# A nanobody against a DUF2241 domain-containing protein

Target, a DUF2241 domain-containing protein (possibly one domain of it): MAGIKELDQLLASMHPALIDGDWVFCTVSGALSEYIALNPRATFQEEEGMTLLVSKSAADQAGLNYEGVYKQITLTVHSSLDAVGLTAAVANKLADNGISANVIAAYYHDHIFVQAEKAEPALAALQEFVQG

Starting nanobody: QLQLVESGGGLVQAGGSMRLSCAASGSIFGVYMGWHRQAPGKQRELVAAIIGRHTRYDDSVKGRFTISRDNTKNTVYLQMNSLKVEDTAVYYCARTVLRDGVFYDYWGQGTQVTVSS

The two are predicted to dock like this:
């Protein structure tokens, strides 16, 4: 399915879904191939180390350090990576509600990671796009 | 199926040192490996684990034990220094697999370590 590029259509047709599971952001040294057994959800290589987004249970079992526990909200509408304004609208909506967001723009969907204690308010805030 | 064979156990005096080896039948690169131990009448407990360049130790062995691995020999080591009588146990090498959010341990046969006073 081709992504929806018109921003108003994307916002109105956005169907945010709160996904089960707890996630944490960790950093490690070395290559991703050395950590594949942790089944990371996402990775990002930085000058200071490799960011690993892993389940809280995987991080705890491995003894990895992290700050904060996050929930994933997936925007179920398909979007184009070229869509103008979607990420900004989402980030502004969450910021207006006092919620910091970590957005991963993936191939099929955008995924938003928010502090676990703010997951339900974040979901509610994003659902306002569908209503209005 | 990855098979694990421990060696290097035996009798050692308190304060002494010993090195355990765990030979794997295949590659351990990127594999979550560890050492566990079980003292008589006790539950098996994690001693040390290694994945990538990250290591983890039980508080009771920190500073005395070191886990390491040689990926070219597919071997994991546990260097045990300043041994105490309470370190007496059967030591098991383990491979840990994460499946559906749950960790599963696969064990070797174990090697006895006995620390005498």
């Amino acid at each position: 399915m081709a992504g929806i590029k018109e921003l108003d259509q994307l916002l109105a047709s956005m169907h945010p879904a709160l996904i089960d599971g707890d996630w944490v952001f960790c950093t490690v040294s070395g290559a991703l191939s050395e950590y594949i057994a942790l089944n990371p959800r996402a990775t990002f290589q930085e000058e200071e180390g490799m960011t690993l987004l892993v389940s809280k249970s995987a991080a705890d079992q491995a003894g990895l350090n992290y700050e904060g526990v996050y929930k994933q909200i997936t925007l179920t509408v398909h979007s184009s990576l070229d869509a103008v304004g979607l990420t900004a609208a989402v980030a502004n909506k969450l910021a207006d509600n006092g919620i910091s967001a970590n957005v991963i723009a993936a191939y099929y969907h955008d995924h938003i990671f928010v502090q676990a204690e703010k997951a339900e308010p974040a979901l509610a805030a994003l659902q306002e796009f569908v209503q209005g | 199926q990855l098979q694990l064979v421990e060696s290097g156990g035996g009798l050692v005096q308190a304060g002494g040192s010993m090195r355990l080896s765990c030979a794997a039948s295949g590659s351990i690169f990127g594999v979550y490996m560890g050492w566990h131990r079980q003292a008589p009448g006790k539950q098996r407990e994690l001693v040390a684990a290694i994945i990538g360049r990250h290591t983890r130790y039980d508080d009771s062995v920190k500073g005395r034990f070191t886990i390491s691995r040689d990926n070219t020999k597919n071997t994991v080591y546990l260097q045990m220094n300043s041994l105490k009588v309470e370190d007496t146990a059967v030591y098991y090498c383990a491979r840990t697999v994460l499946r559906d959010g749950v960790f599963y341990d696969y064990w070797g046969q174990g090697t006895q370590v006995t620390v005498s006073s």

The site covers two largely helical stretches of the target. One comprises helix residues S33 to L38, flanked by loop residues S29, G30 and N39. The other comprises strand residue S55, helix residues S57, A58, D60, Q61 and A62, and loop residues G63 and L64.

All structures and outcomes here come from computation, and none has been measured. Each mutant is made from, and compared with, the best design so far, called the parent. Residues are numbered sequentially along each chain, not by an antibody scheme.

1. Q: Tag the I51Q, H54N mutant by predicted binding: better, worse or tie.

A: Worse, by a wide margin. In the parent's CDR2, I51 rests against target Y35, A37 and L38, while H54 hydrogen-bonds to the backbone of target A62 and G63 and lies against G63 and L64. The mutant cannot be placed reliably on the target. A polar glutamine may suit the hydrophobic patch poorly, and asparagine may not reach as far as histidine, but the two effects cannot be separated.

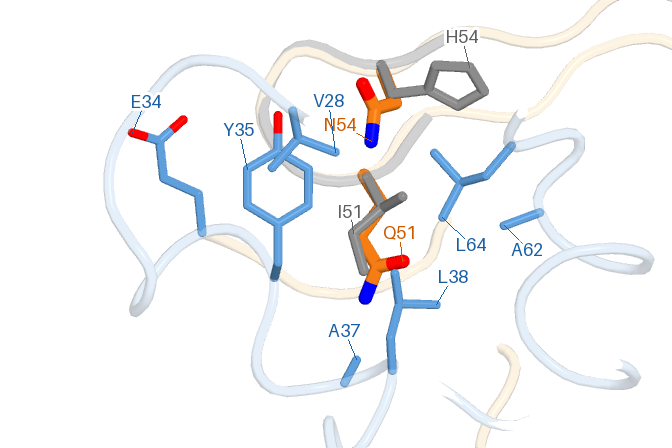
I51Q and H54N overlaid on the parent's pose near target Y35, L38, A62 and L64, with old side chains gray, new ones orange and target residues blue. Dashes in these pictures mark polar contacts in a single prediction; the description keeps to bonds found in a majority of the models.

2. Q: Categorise the predicted effect of Y32V with G52A: affinity-enhancing, affinity-reducing or affinity-neutral.

A: Strongly affinity-reducing, as predicted here. In the parent, Y32 of CDR1 leans on target Q61 and A62 and hydrogen-bonds to the Q61 backbone, while G52 of CDR2 makes a main-chain hydrogen bond with target E34. No trustworthy pose emerges for the mutant. Where backbones approach so closely, even a methyl group could be in the way, though the valine may also contribute.

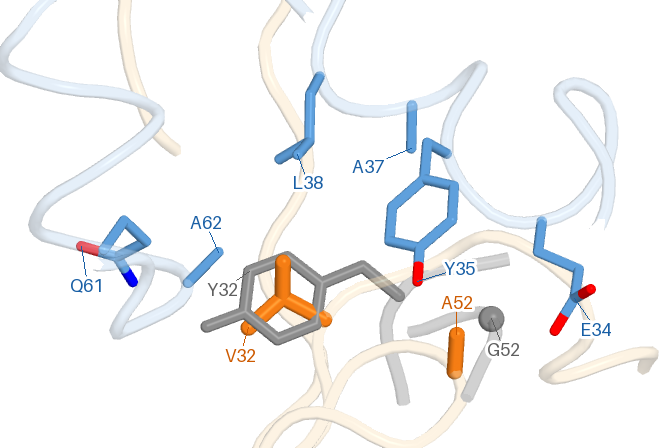
Y32V and G52A near target E34, Y35, Q61 and A62.

3. Q: Is the nanobody predicted to bind the target better with G30A and R53S?

A: No, worse. The parent's G30, in CDR1, grazes target S33, E34, I36 and A37. Its R53, in CDR2, forms a salt bridge with target E34, lies against target G30 and hydrogen-bonds through its backbone to target Y35. Serine cannot supply the charge pairing, which is a plausible cost, but the mutant's placement is uncertain and the alanine may share the blame.

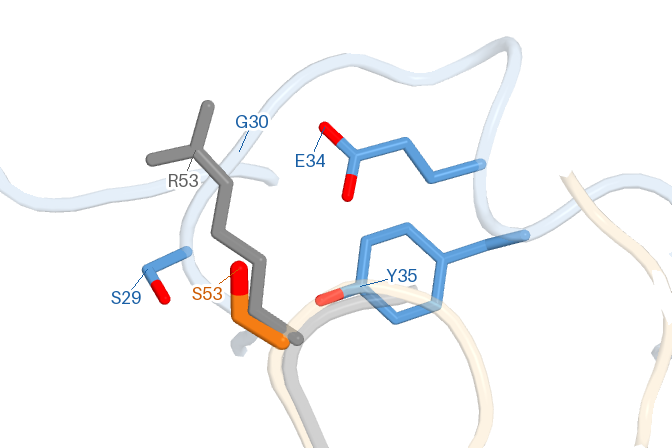
R53S beside target S29, G30, E34 and Y35.

4. Q: Sort the F29R, R53T mutant by its prediction: stronger binder, weaker binder or no change.

A: A weaker predicted binder. In CDR1, F29 lies across target S33 and E34, which arginine only brushes. T53 keeps the backbone bond to target Y35 and adds hydrogen bonds to target S29 and Y35, but gives up the E34 salt bridge. Binder G30 also gains a main-chain bond with target A37. The new bonds apparently fail to make up for losing the ring, the salt bridge or both.

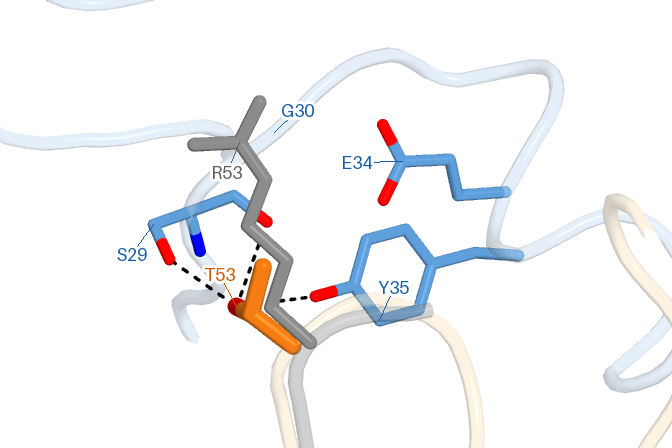
R53T beside target S29, G30, E34 and Y35.

5. Q: Would the G101D mutant be expected to bind better or worse than the parent?

A: Better than the parent, in the model. G101, in CDR3, has no lasting contact with the target, whereas aspartate hydrogen-bonds to target S55 and S57. A carboxylate is a good acceptor for serine hydroxyls, which probably explains the gain. This mutant becomes the parent.

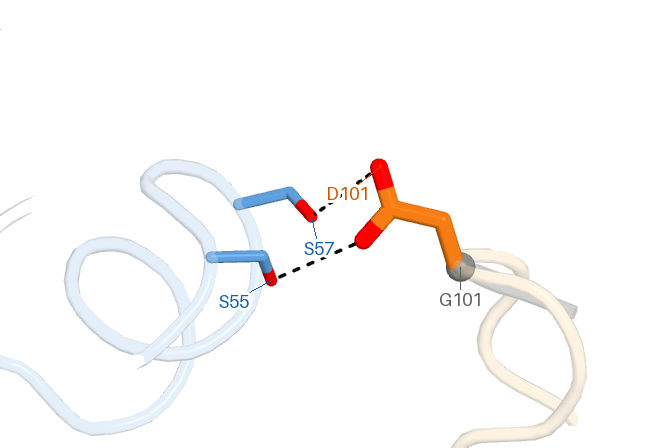
G101D with target S55 and S57.

6. Q: State whether I51S is predicted to be favourable or unfavourable for binding.

A: Highly unfavourable in the prediction. Binder I51 nestles against target Y35 and L38, and with serine there is no convincing bound arrangement. This mutation isolates position 51, and suggests that a small polar side chain cannot replace the hydrophobic surface isoleucine offers to the ring and the leucine.

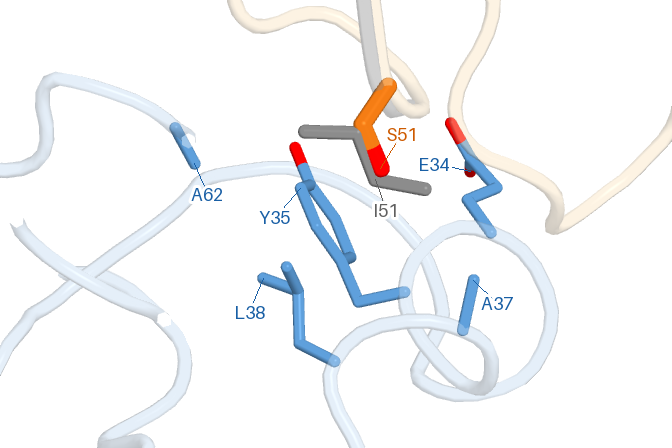
I51S overlaid on the parent's pose near target Y35, A37 and L38.

7. Q: Which tag fits the modelled binding of G52A with D101F: better, worse or tie?

A: Far worse. The parent's G52 bonds to the backbone of target E34, and its D101 to target S55 and S57. The mutant's contacts cannot be assigned with confidence. G52A has now appeared in two large losses, which points to crowding at position 52, although the bulky phenylalanine could do harm of its own.

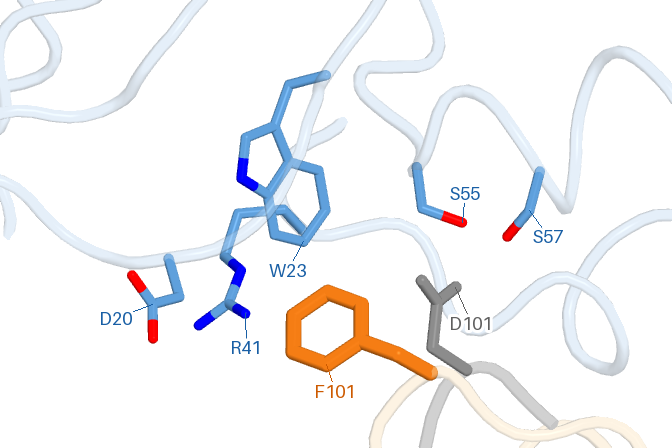
D101F near target D20, W23, R41, S55 and S57.

8. Q: Is V31A with Y32L computed to be affinity-enhancing, affinity-reducing or affinity-neutral?

A: Affinity-enhancing, by computation. In CDR1, V31 has no regular partner, while A31 lightly touches target A37. L32 gives up tyrosine's hydrogen bond to the target Q61 backbone but fits against A62 as well as Q61, and binder G30 gains a main-chain bond with target A37. Meanwhile binder L98 loses contact with target L38, and D101 loses its bonds to target S55 and S57. The smaller side chains may let CDR1 settle closer, though neither can be credited alone. Both are carried forward.

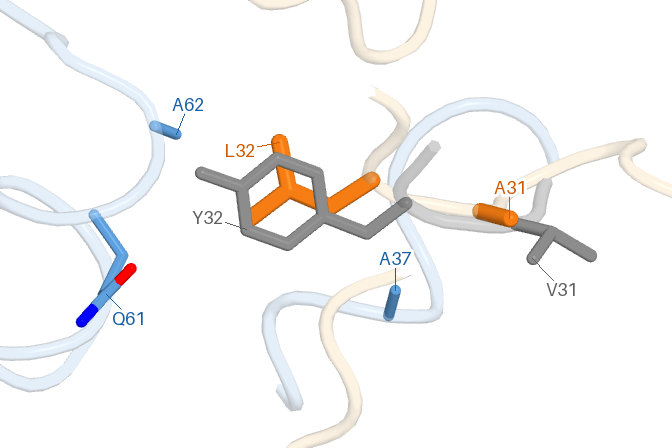
V31A and Y32L with target A37, Q61 and A62.

9. Q: Does the nanobody bind better in the model with V102T?

A: No, about the same. Neither valine nor threonine keeps in touch with the target at this CDR3 position, so trading a methyl for a hydroxyl probably matters little to the interface. The parent keeps V102.

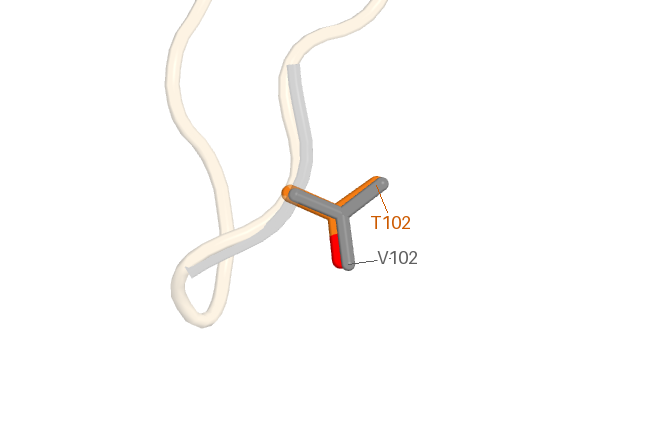
V102T, with no target residue close enough to be drawn.

10. Q: In which predicted bin does L98S belong: stronger binder, weaker binder or no change?

A: Weaker binder, as modelled. L98, in CDR3, sits against target N39, whereas serine only skims target A37 and N39. The shorter side chain probably leaves uncovered some surface that leucine buries.

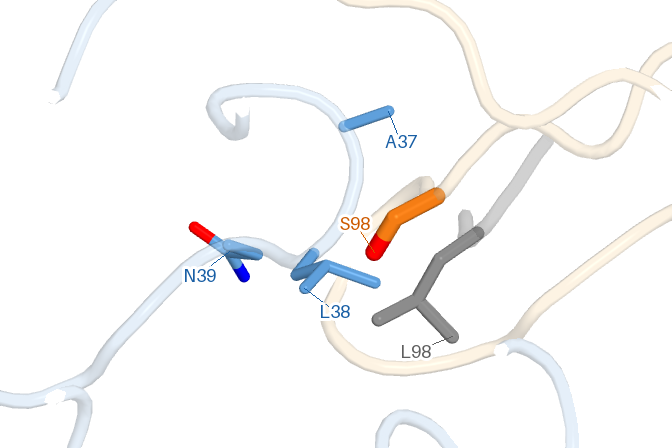
L98S beside target A37, L38 and N39.

11. Q: Would I51W with G52N be predicted to bind better or worse than the parent?

A: Much worse than the parent. These mutations affect both I51's contact with target Y35 and L38 and G52's backbone bond with target E34, and no dependable pose results. Tryptophan is hydrophobic but much larger than isoleucine, and asparagine adds a side chain where there was none, so either could overfill the space.

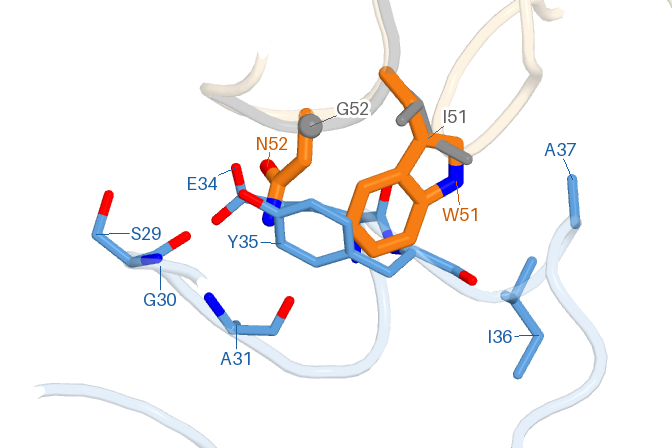
I51W and G52N overlaid on the parent's pose near target E34, Y35, I36 and A37.

12. Q: State whether G30F is favourable or unfavourable for modelled binding.

A: Very unfavourable, as modelled. Binder G30's main-chain hydrogen bond with target A37 gives way to a contact between the new ring and target S33, and neighbouring binder F29 loses its own contact with S33. The ring seems to prop CDR1 away from the helix.

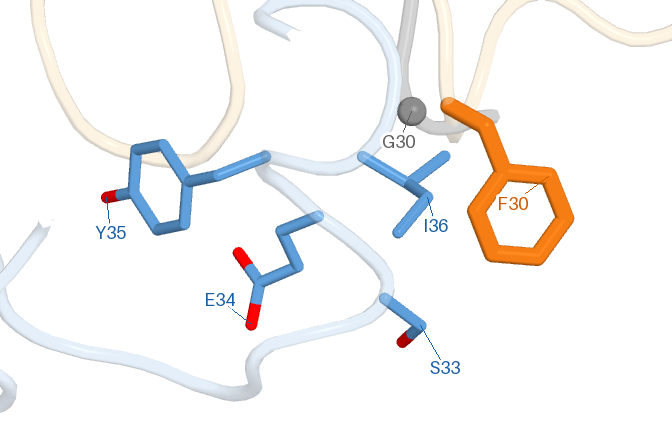
G30F beside target S33, E34, Y35 and I36.

13. Q: Tag the expected binding of the G30R mutant: better, worse or tie.

A: Worse, and greatly so. Arginine also lies against target S33, and the backbone bond with target A37 again disappears. No salt bridge forms between it and nearby target E34. Since aromatic and charged side chains fare alike, the likely cause is bulk, or the loss of a backbone shape that glycine adopts easily.

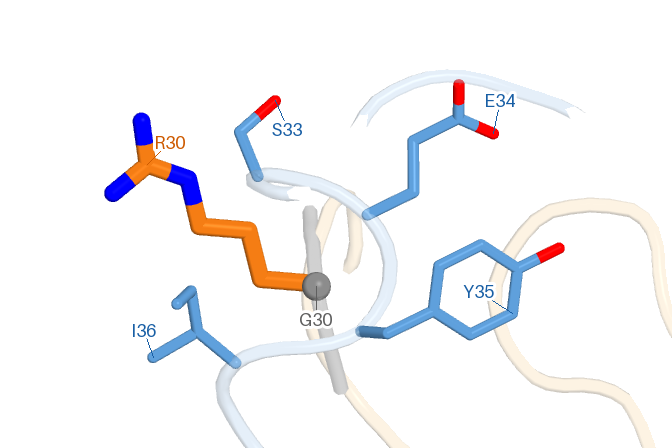
G30R beside target S33, E34, Y35 and I36.

14. Q: Categorise G52R with F103Q by its prediction: affinity-enhancing, affinity-reducing or affinity-neutral.

A: Predicted to be sharply affinity-reducing. R52 replaces glycine's backbone bond to target E34 with a salt bridge, lies along target E34 and Y35, and hydrogen-bonds to target S29. In CDR3, F103 covers target S57, A58 and Q61, while glutamine only hydrogen-bonds to Q61. Binder H54 gains contacts with target Y35, and binder R56 with target Q61. However, binder L32 leaves Q61, and binder R53 loses both target G30 and its E34 salt bridge. The new arginine may merely take over its neighbour's partner, and the added contacts apparently do not repay the lost backbone bond and aromatic cover. Neither mutation's share is known.

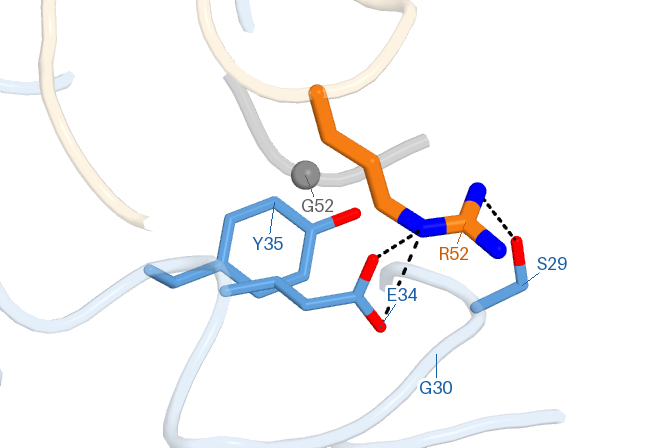
G52R with target S29, G30, E34 and Y35.

15. Q: Is the nanobody expected to bind better with G30L?

A: No, far worse. The parent's G30 bonds to the backbone of target A37, and the leucine mutant finds no well-defined position on the target. An aliphatic side chain thus joins the aromatic and charged ones, supporting the inference that this spot has little room.

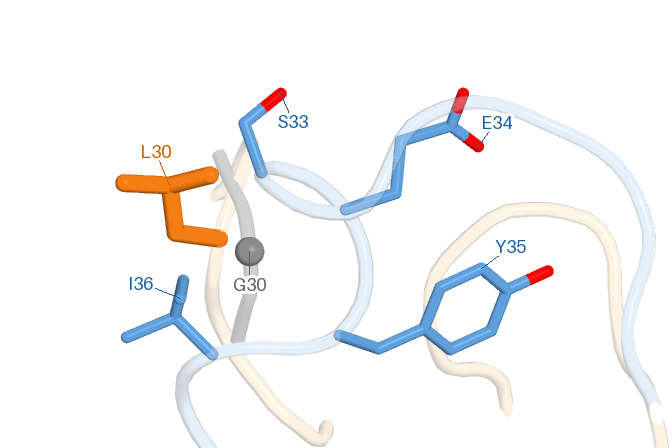
G30L beside target S33, E34, Y35 and I36.

16. Q: Sort G30E with G52D by computed binding: stronger binder, weaker binder or no change.

A: A much weaker binder, by computation. Both parent glycines make main-chain bonds, with target A37 and E34 respectively, and the mutant has no credible pose. Crowding would fit the other mutants at these positions, and repulsion from the acidic target E34 may add to it.

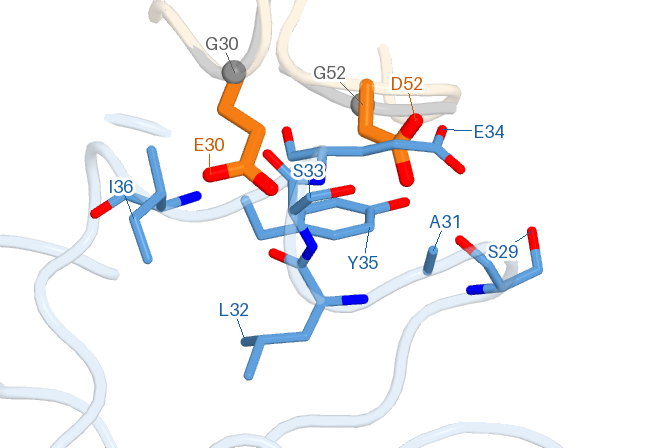
G30E and G52D overlaid on the parent's pose near target S33, E34, Y35 and I36.

17. Q: Would the T96Y mutant be expected to bind better or worse than the parent?

A: Better than the parent, in the prediction. Both threonine and tyrosine at this CDR3 position meet target Q61. Elsewhere, binder L98 regains target L38, while binder F103 loses target S57. The ring may give Q61 a broader surface to rest on, but the contacts alone do not clearly explain the gain. T96Y is kept.

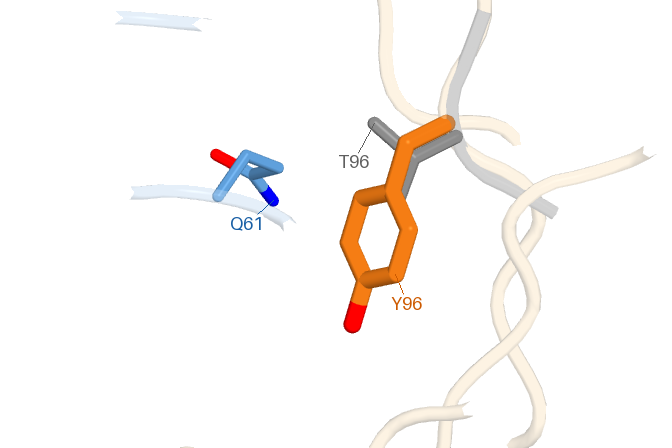
T96Y with target Q61.

The best design overall carries V31A, Y32L, T96Y and G101D. It is predicted to bind far better than the starting nanobody, with moderate confidence in its modelled interface.

Final nanobody: QLQLVESGGGLVQAGGSMRLSCAASGSIFGALMGWHRQAPGKQRELVAAIIGRHTRYDDSVKGRFTISRDNTKNTVYLQMNSLKVEDTAVYYCARYVLRDDVFYDYWGQGTQVTVSS

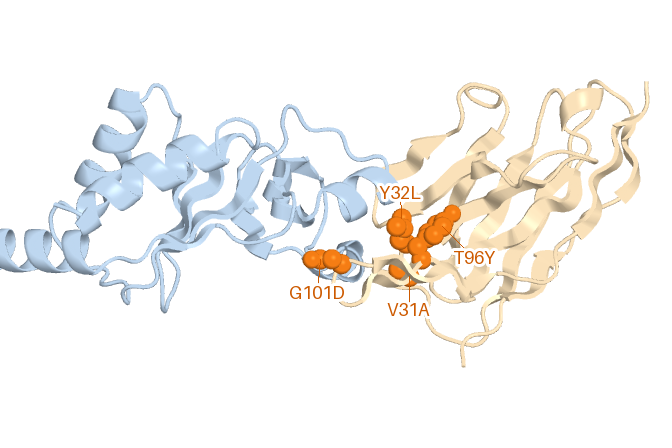
The whole final complex, with the target pale blue, the binder pale orange and the side chains that differ from the start as orange spheres.

Against this target, the predictions favour a binder that brings its backbone close to the S33–L38 helix. Glycines at binder positions 30 and 52 make that approach, bonding to target A37 and E34. Every mutant that replaces either fares worse, although position 52 is never changed alone. Around them, the favoured side chains are a medium-sized hydrophobic one at 51 for target Y35 and L38, and leucine at 98 for target L38 and N39. On the weaker evidence of paired mutations, an aromatic ring at 29 and a positive arginine at 53, facing target E34, are also worth keeping.

Around target Q61, the predictions favour hydrophobic and aromatic cover from binder L32 (introduced with A31), Y96 and F103, while binder H54 and the unmutated R56 hydrogen-bond to the target backbone from D60 to G63. Aspartate at binder position 101 helps when introduced, though its bonds to the target serines do not persist. The changes to avoid are side chains on either interface glycine, small polar residues at 51 or 98, and new side-chain contacts bought at the cost of the main-chain bonds.